Interviewer: An aromatic ring stands out at this site, a phenylalanine on a target helix, a few residues from an aspartate and two lysines. It belongs to a Sel1 repeat family protein from Actinobacillus porcinus.

The target sequence is MTLRKTLLSTLLLSFALAGNVYAETAKEKFDRAYQYIQQQNYQAAFPLFKELAEQGNAKAQAVLGLMYILGQGVRQNDASAKMWIGKACDNGEQKACDFYHKLNEGK

The starting minibinder is SDEDEENLTPEERERGRRLTRRVIKRLFDFFFEDDAEDPEEQLREIISLLESLIRFLEDTGVDSSLLNILYYTLEILEEILKEKQ

The predicted pose of the binder on its target:
Amino acid sequence: MTLRKTLLSTLLLSFALAGNVYAETAKEKFDRAYQYIQQQNYQAAFPLFKELAEQGNAKAQAVLGLMYILGQGVRQNDASAKMWIGKACDNGEQKACDFYHKLNEGK
Amino acid sequence: SDEDEENLTPEERERGRRLTRRVIKRLFDFFFEDDAEDPEEQLREIISLLESLIRFLEDTGVDSSLLNILYYTLEILEEILKEKQ
């Protein structure tokens, strides 16, 4: 009885800690954020891409940089754009590297 | 006190919004699309649309702060295209 209740409590805690199984994956969040871009709902897209970018997603970092360049979903800001596009380049997004090189030249 | 800004009809404003939406969509698509059939031609198309929007805004006398952002973006894309040739 006591051991059985202890095992059940441990299993429930493990299931609660594994609640990530039912949480939205990074890929699902990215897909949802991209759908917001396609709907031109940049205000809804911005917080999702920001969260993904902070977690190191290179494509999200590049997109966030473009949102800052264009002032879409966030107030326009060149310094923030350069920072995020540079991170995207460092994380392997080649299109961001091409952009980053131009952002650094003559700036 | 100048008459340049007063010539926009509702139809001209809607055309400007539509062109702006198209330019922005193509810029995001450029970053999302990994398998473009002809990436150089895709970039030329974006540049052409961006030039059209800039020309529209200049002709209609609209706020120059947006123009600065668009010129900056155009310069970047043109240099990227130049380096791929």
């Amino acid at each position: 009885m006591t051991l059985r209740k202890t095992l059940l409590s441990t299993l429930l805690l493990s299931f609660a800690l594994a609640g990530n199984v039912y949480a939205e994956t990074a890929k699902e969040k990215f897909d949802r954020a991209y759908q917001y871009i396609q709907q031109q709902n940049y205000q809804a897209a911005f917080p999702l891409f920001k969260e993904l970018a902070e977690q190191g997603n290179a494509k999200a970092q590049a997109v966030l940089g473009l949102m800052y360049i264009l002032g879409q979903g966030v107030r326009q800001n060149d310094a923030s754009a350069k920072m995020w596009i540079g991170k995207a380049c460092d994380n392997g997004e080649q299109k961001a590297c091409d952009f980053y090189h131009k952002l650094n030249e003559g700036k | 006190s100048d008459e340049d800004e007063e010539n926009l009809t509702p139809e001209e404003r809607e055309r400007g919004r539509r062109l702006t939406r198209r330019v922005i969509k193509r810029l995001f698509d450029f970053f999302f699309e990994d398998d473009a059939e002809d990436p150089e031609e895709q970039l030329r198309e974006i540049i052409s649309l961006l030039e059209s929007l800039i020309r529209f805004l200049e002709d209609t006398g609209v706020d120059s702060s947006l123009l600065n952002i668009l010129y900056y973006t155009l310069e970047i894309l043109e240099e990227i295209l130049k380096e791929k040739q």

Designer: That ring is the target's Phe99, which faces the binder's second and fourth helices. Every structure and binding effect we discuss is computed, not measured.

Interviewer: The first candidate changes the binder's phenylalanine 28 to tyrosine and isoleucine 80 to alanine. What happens to affinity?

Designer: Predicted affinity falls sharply. Phe28, on the second helix, nestles among the target's Ile37, Tyr42, Val63, Leu66, Met67 and Leu70. Ile80, on the fourth, touches its Asp98 and Phe99. The candidate has no reliable pose. A hydroxyl in a greasy pocket or the shortened side chain could be responsible.

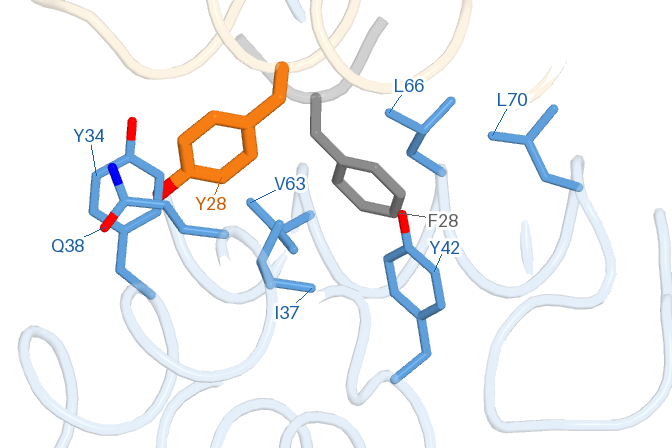
Phenylalanine 28 to tyrosine, overlaid on the earlier pose, with the old side chain gray, the new one orange, and target residues including Ile37, Val63 and Leu66 blue. Dashes in these pictures mark polar contacts in a single prediction; some don't hold up in repeat predictions, and the text doesn't count them.

Interviewer: Is phenylalanine 31 to leucine a downgrade?

Designer: Yes, a large predicted one. Phe31, on the second helix, lies against the target's Ala62, Leu66, Lys95 and Phe99. Leucine yields no convincing complex, perhaps because it cannot fill the space a flat ring does.

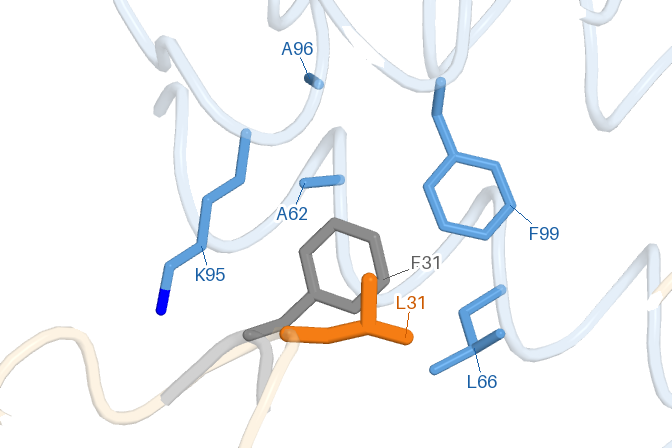
Phenylalanine 31 to leucine, overlaid on the earlier pose, near target Ala62, Leu66 and Phe99.

Interviewer: Does phenylalanine 30 to tyrosine, with glutamate 78 to glutamine, reduce binding?

Designer: No, predicted binding increases, making this the best design so far. On the second helix, Tyr30 keeps the packing and backbone hydrogen bond with target Lys95 and also reaches Phe99. Position 78, on the fourth, makes no lasting contact either way. The added packing may help, but neither change is tested alone.

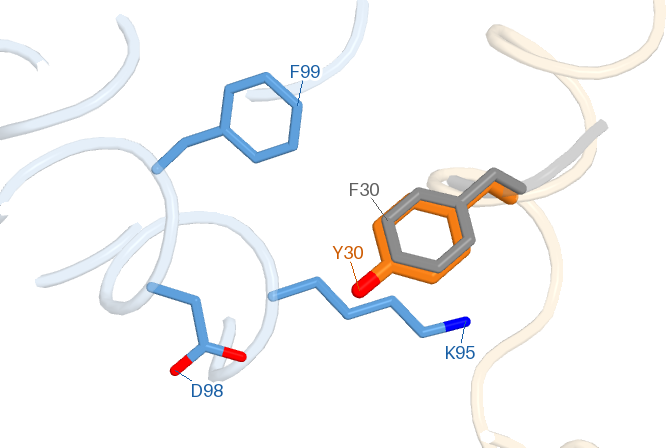
Phenylalanine 30 to tyrosine beside target Lys95, Asp98 and Phe99.

Interviewer: Building on that, how does leucine 77 to tyrosine affect affinity?

Designer: Computed affinity rises, and the change stays. Both side chains reach from the fourth helix to target Phe99. With no new partner, my inference is that one ring fits better against another.

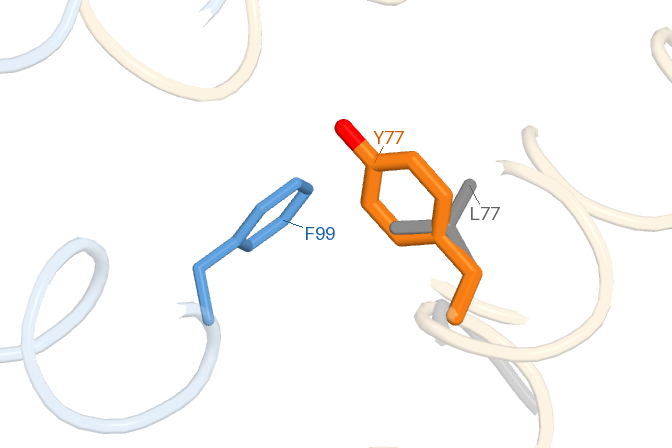
Leucine 77 to tyrosine beside target Phe99.

Interviewer: Is phenylalanine 28 to asparagine a step down from the best design so far?

Designer: Yes, a steep one in the prediction, with no dependable pose. A small polar amide probably leaves the hydrophobic pocket around target Val63 and Leu66 unfilled.

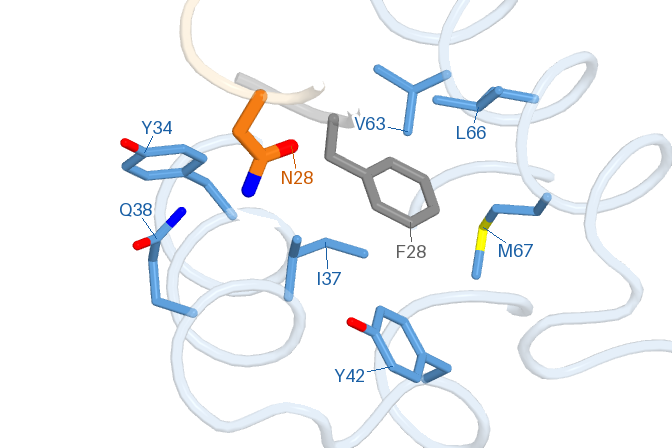
Asparagine replacing phenylalanine 28, overlaid on the earlier pose, among target Ile37, Val63, Leu66 and Met67.

Interviewer: Does lysine 84 to alanine weaken binding?

Designer: Yes, predicted binding drops greatly. Lys84, at the end of the fourth helix, forms a salt bridge with target Asp98. Alanine cannot, and the pose becomes uncertain, which suggests the charge pair helps anchor that end.

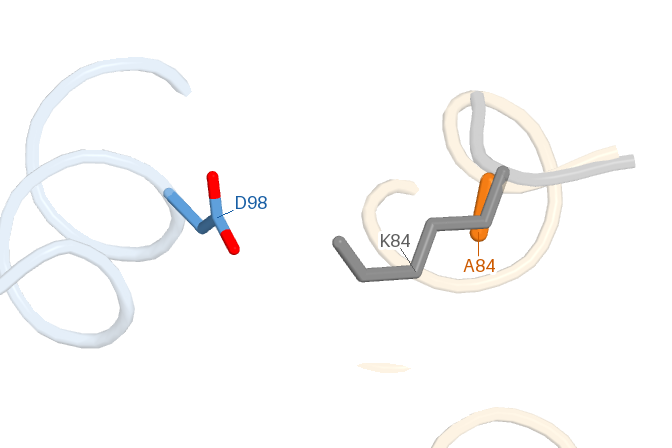
Lysine 84 to alanine, overlaid on the earlier pose, near target Asp98.

Interviewer: What does the binder's isoleucine 69 to valine do to affinity?

Designer: Modelled affinity decreases sharply. Isoleucine, on the fourth helix, touches target Leu70 and Gln76, while valine holds no steady contact. That hardly explains so large a cost for one methylene.

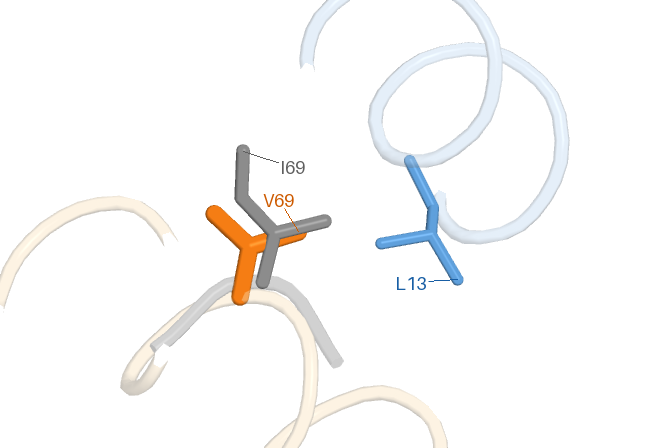
Isoleucine 69 to valine, with the old binder overlaid on the new pose, near target Leu13.

Interviewer: Should phenylalanine 32 to isoleucine count as a downgrade?

Designer: No, it is a predicted upgrade and becomes the best design so far. On the second helix, Ile32 keeps the target's Phe30, Tyr34 and Val63 but gives up Phe49. Binder Ile24 gains target Leu70, Lys25 gains Gln38, and Asp29 hydrogen bonds to Tyr34, although binder Phe31 loses a backbone hydrogen bond to Lys59. The smaller side chain may let the helix settle more snugly.

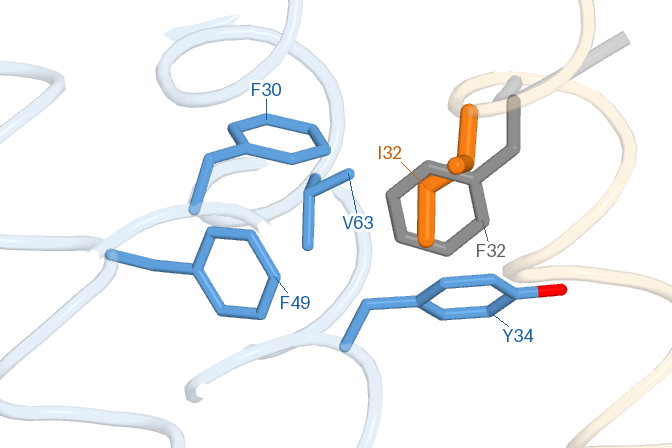
Phenylalanine 32 to isoleucine among target Phe30, Tyr34, Phe49 and Val63.

Interviewer: Does aspartate 29 to glutamate reduce binding?

Designer: No, predicted binding holds, and Asp29 stays. The longer side chain, on the second helix, loses the hydrogen bond and only grazes target Tyr34. Binder Lys25 also leaves Gln38, while binder Asp35 gains a salt bridge with Lys95.

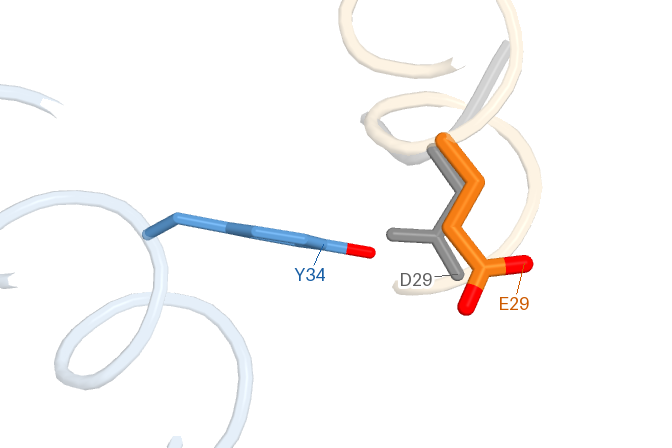
Aspartate 29 to glutamate beside target Tyr34.

Interviewer: What is the effect of tyrosine 72 to leucine?

Designer: There is no discernible effect on computed affinity, so tyrosine remains. This fourth-helix position trades target Leu103 for Lys107, suggesting that a ring is optional here.

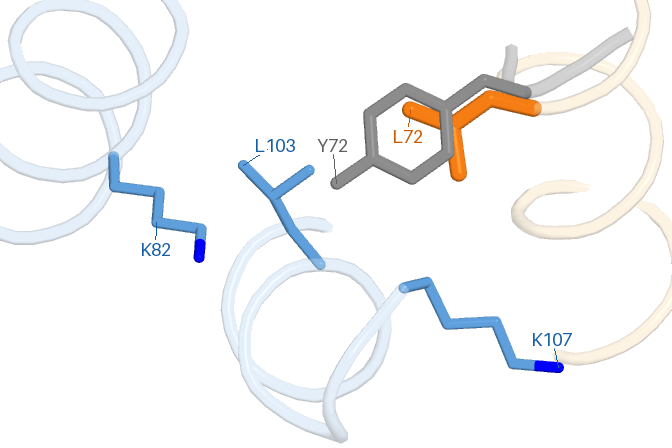
Tyrosine 72 to leucine near target Lys82, Leu103 and Lys107.

Interviewer: Is aspartate 29 to asparagine a downgrade?

Designer: No, it is essentially a lateral move in the prediction and is not kept. Asparagine also just brushes target Tyr34, so neither that hydrogen bond nor the negative charge seems essential.

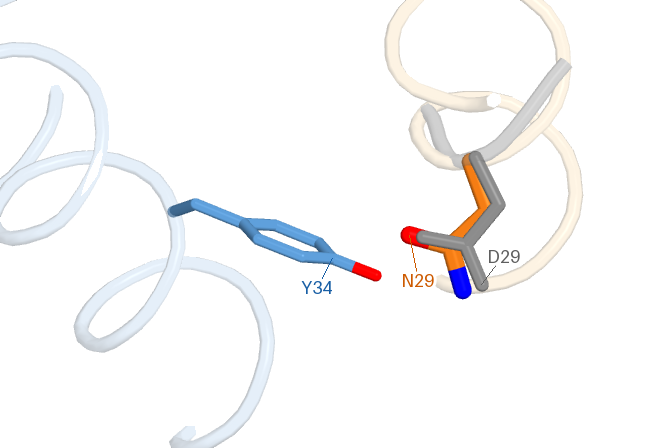
Aspartate 29 to asparagine beside target Tyr34.

Interviewer: Does tyrosine 72 to tryptophan cost any binding?

Designer: No, expected binding is about level, and we keep tyrosine. Tryptophan retains target Leu103 and adds Asp78, but the extra surface apparently buys little.

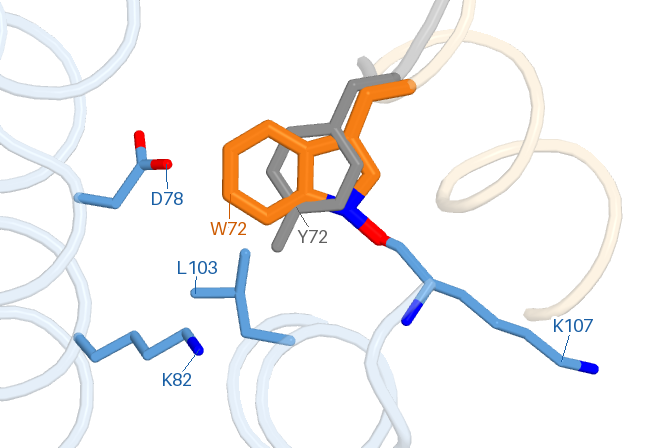
Tyrosine 72 to tryptophan near target Asp78, Leu103 and Lys107.

Interviewer: How does phenylalanine 31 to tyrosine affect affinity?

Designer: Predicted affinity plunges, and no trustworthy pose emerges. The space by target Ala62 and Leu66 may have no room or partner for a hydroxyl. Taken with the leucine result, this suggests a close fit to phenylalanine.

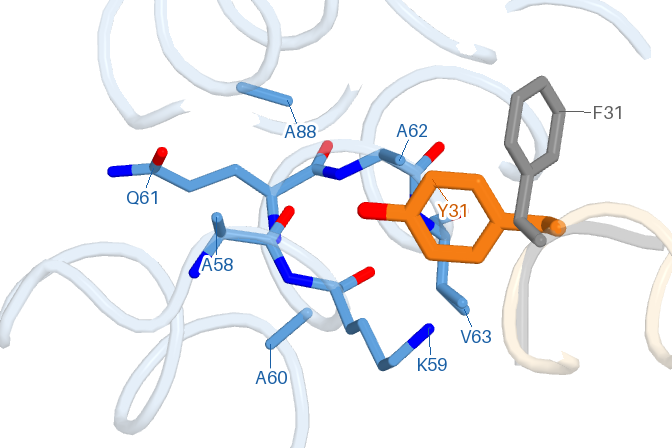
Phenylalanine 31 to tyrosine, overlaid on the earlier pose, near target Lys59, Ala62 and Val63.

Interviewer: Is isoleucine 76 to methionine a step backward?

Designer: Yes, it is a predicted downgrade. Both residues reach target Phe99, Lys102 and Leu103 from the fourth helix, so the contacts don't explain it. Flexible methionine may pay more to hold still than branched isoleucine.

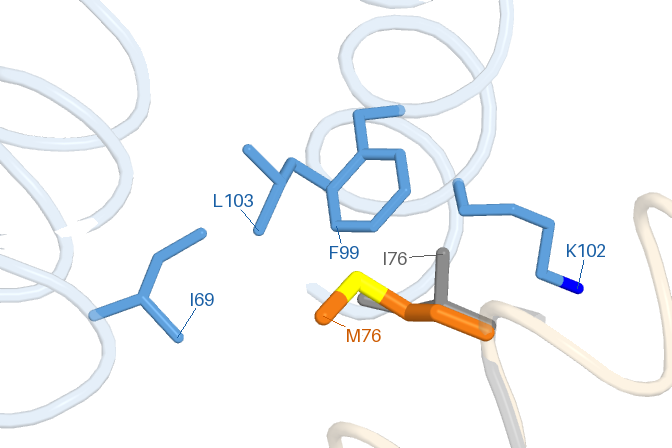
Isoleucine 76 to methionine among target Phe99, Lys102 and Leu103.

Interviewer: Does the binder's isoleucine 69 to threonine reduce binding?

Designer: No, modelled binding holds, though isoleucine stays. Threonine keeps the target's own Ile69 and Leu70, losing Gln76. It is about valine's size, so size alone cannot explain valine's result. This candidate also carries Ile32, which the valine candidate lacks.

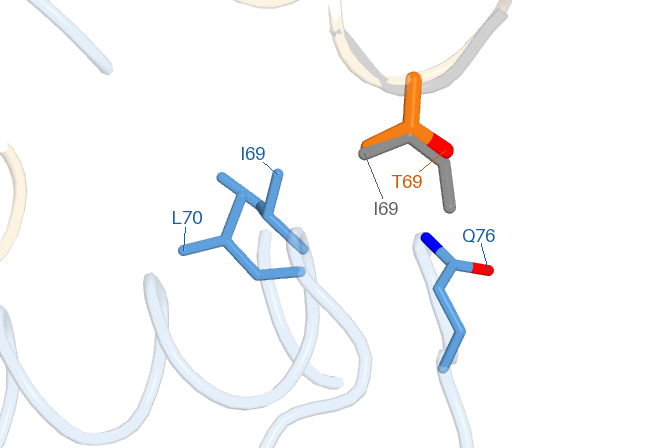
Binder isoleucine 69 to threonine beside target Ile69, Leu70 and Gln76.

Interviewer: What does tyrosine 77 to arginine do to affinity?

Designer: Predicted affinity decreases greatly. Arginine lets go of target Phe99, while binder Ile69 loses Leu70, Ile76 loses Leu103, and Glu33 loses its backbone hydrogen bond to Lys59. New contacts from binder Glu33 to Tyr34 and Tyr72 to Lys102 do not compensate. A charged side chain probably suits this spot less well than leucine or tyrosine.

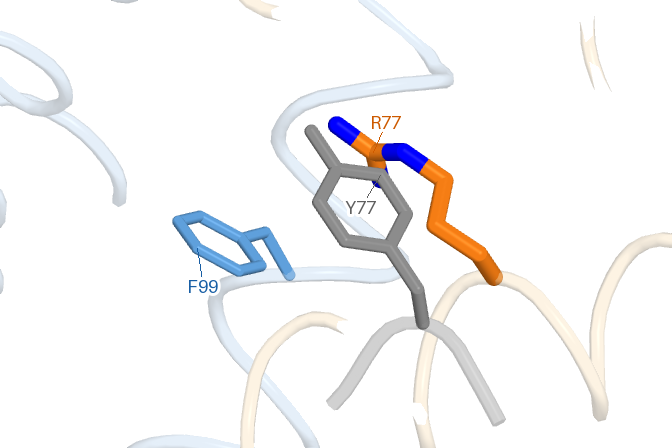
Tyrosine 77 to arginine near target Phe99.

Interviewer: Which design comes out best overall?

Designer: The one with Tyr30, Ile32, Tyr77 and Gln78. It is predicted to bind far better than the start, with a confidently modelled interface.

Its sequence is SDEDEENLTPEERERGRRLTRRVIKRLFDYFIEDDAEDPEEQLREIISLLESLIRFLEDTGVDSSLLNILYYTLEIYQEILKEKQ

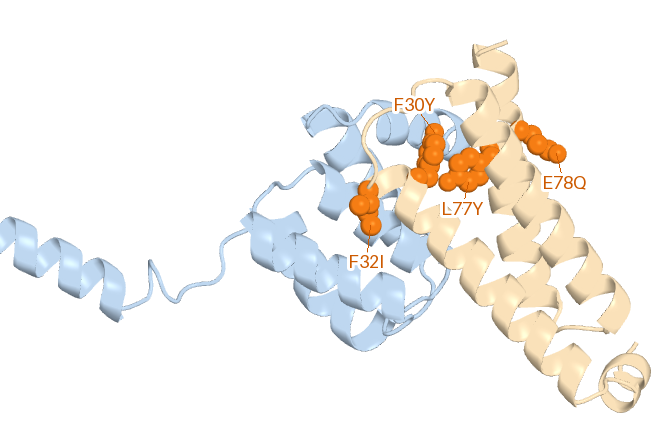
The whole final complex, with the target pale blue, the binder pale orange and the changed side chains as orange spheres.

Interviewer: So what does this target want from a binder?

Designer: The predictions favor phenylalanine at binder positions 28 and 31, filling the hydrophobic surface around target Leu66, with the smaller isoleucine at 32. Around target Phe99, they favor tyrosine at 77 and isoleucine at 76, while Ile80 adds packing and Lys84 pairs with target Asp98. Tyr30 belongs to the best design, but shares its credit with Gln78. Positions 29 and 72 tolerate the alternatives tried, and position 69 accepts isoleucine or threonine.

They argue against a small polar residue at 28, leucine or tyrosine at 31, valine at 69, methionine at 76, arginine at 77, and removing the lysine at 84.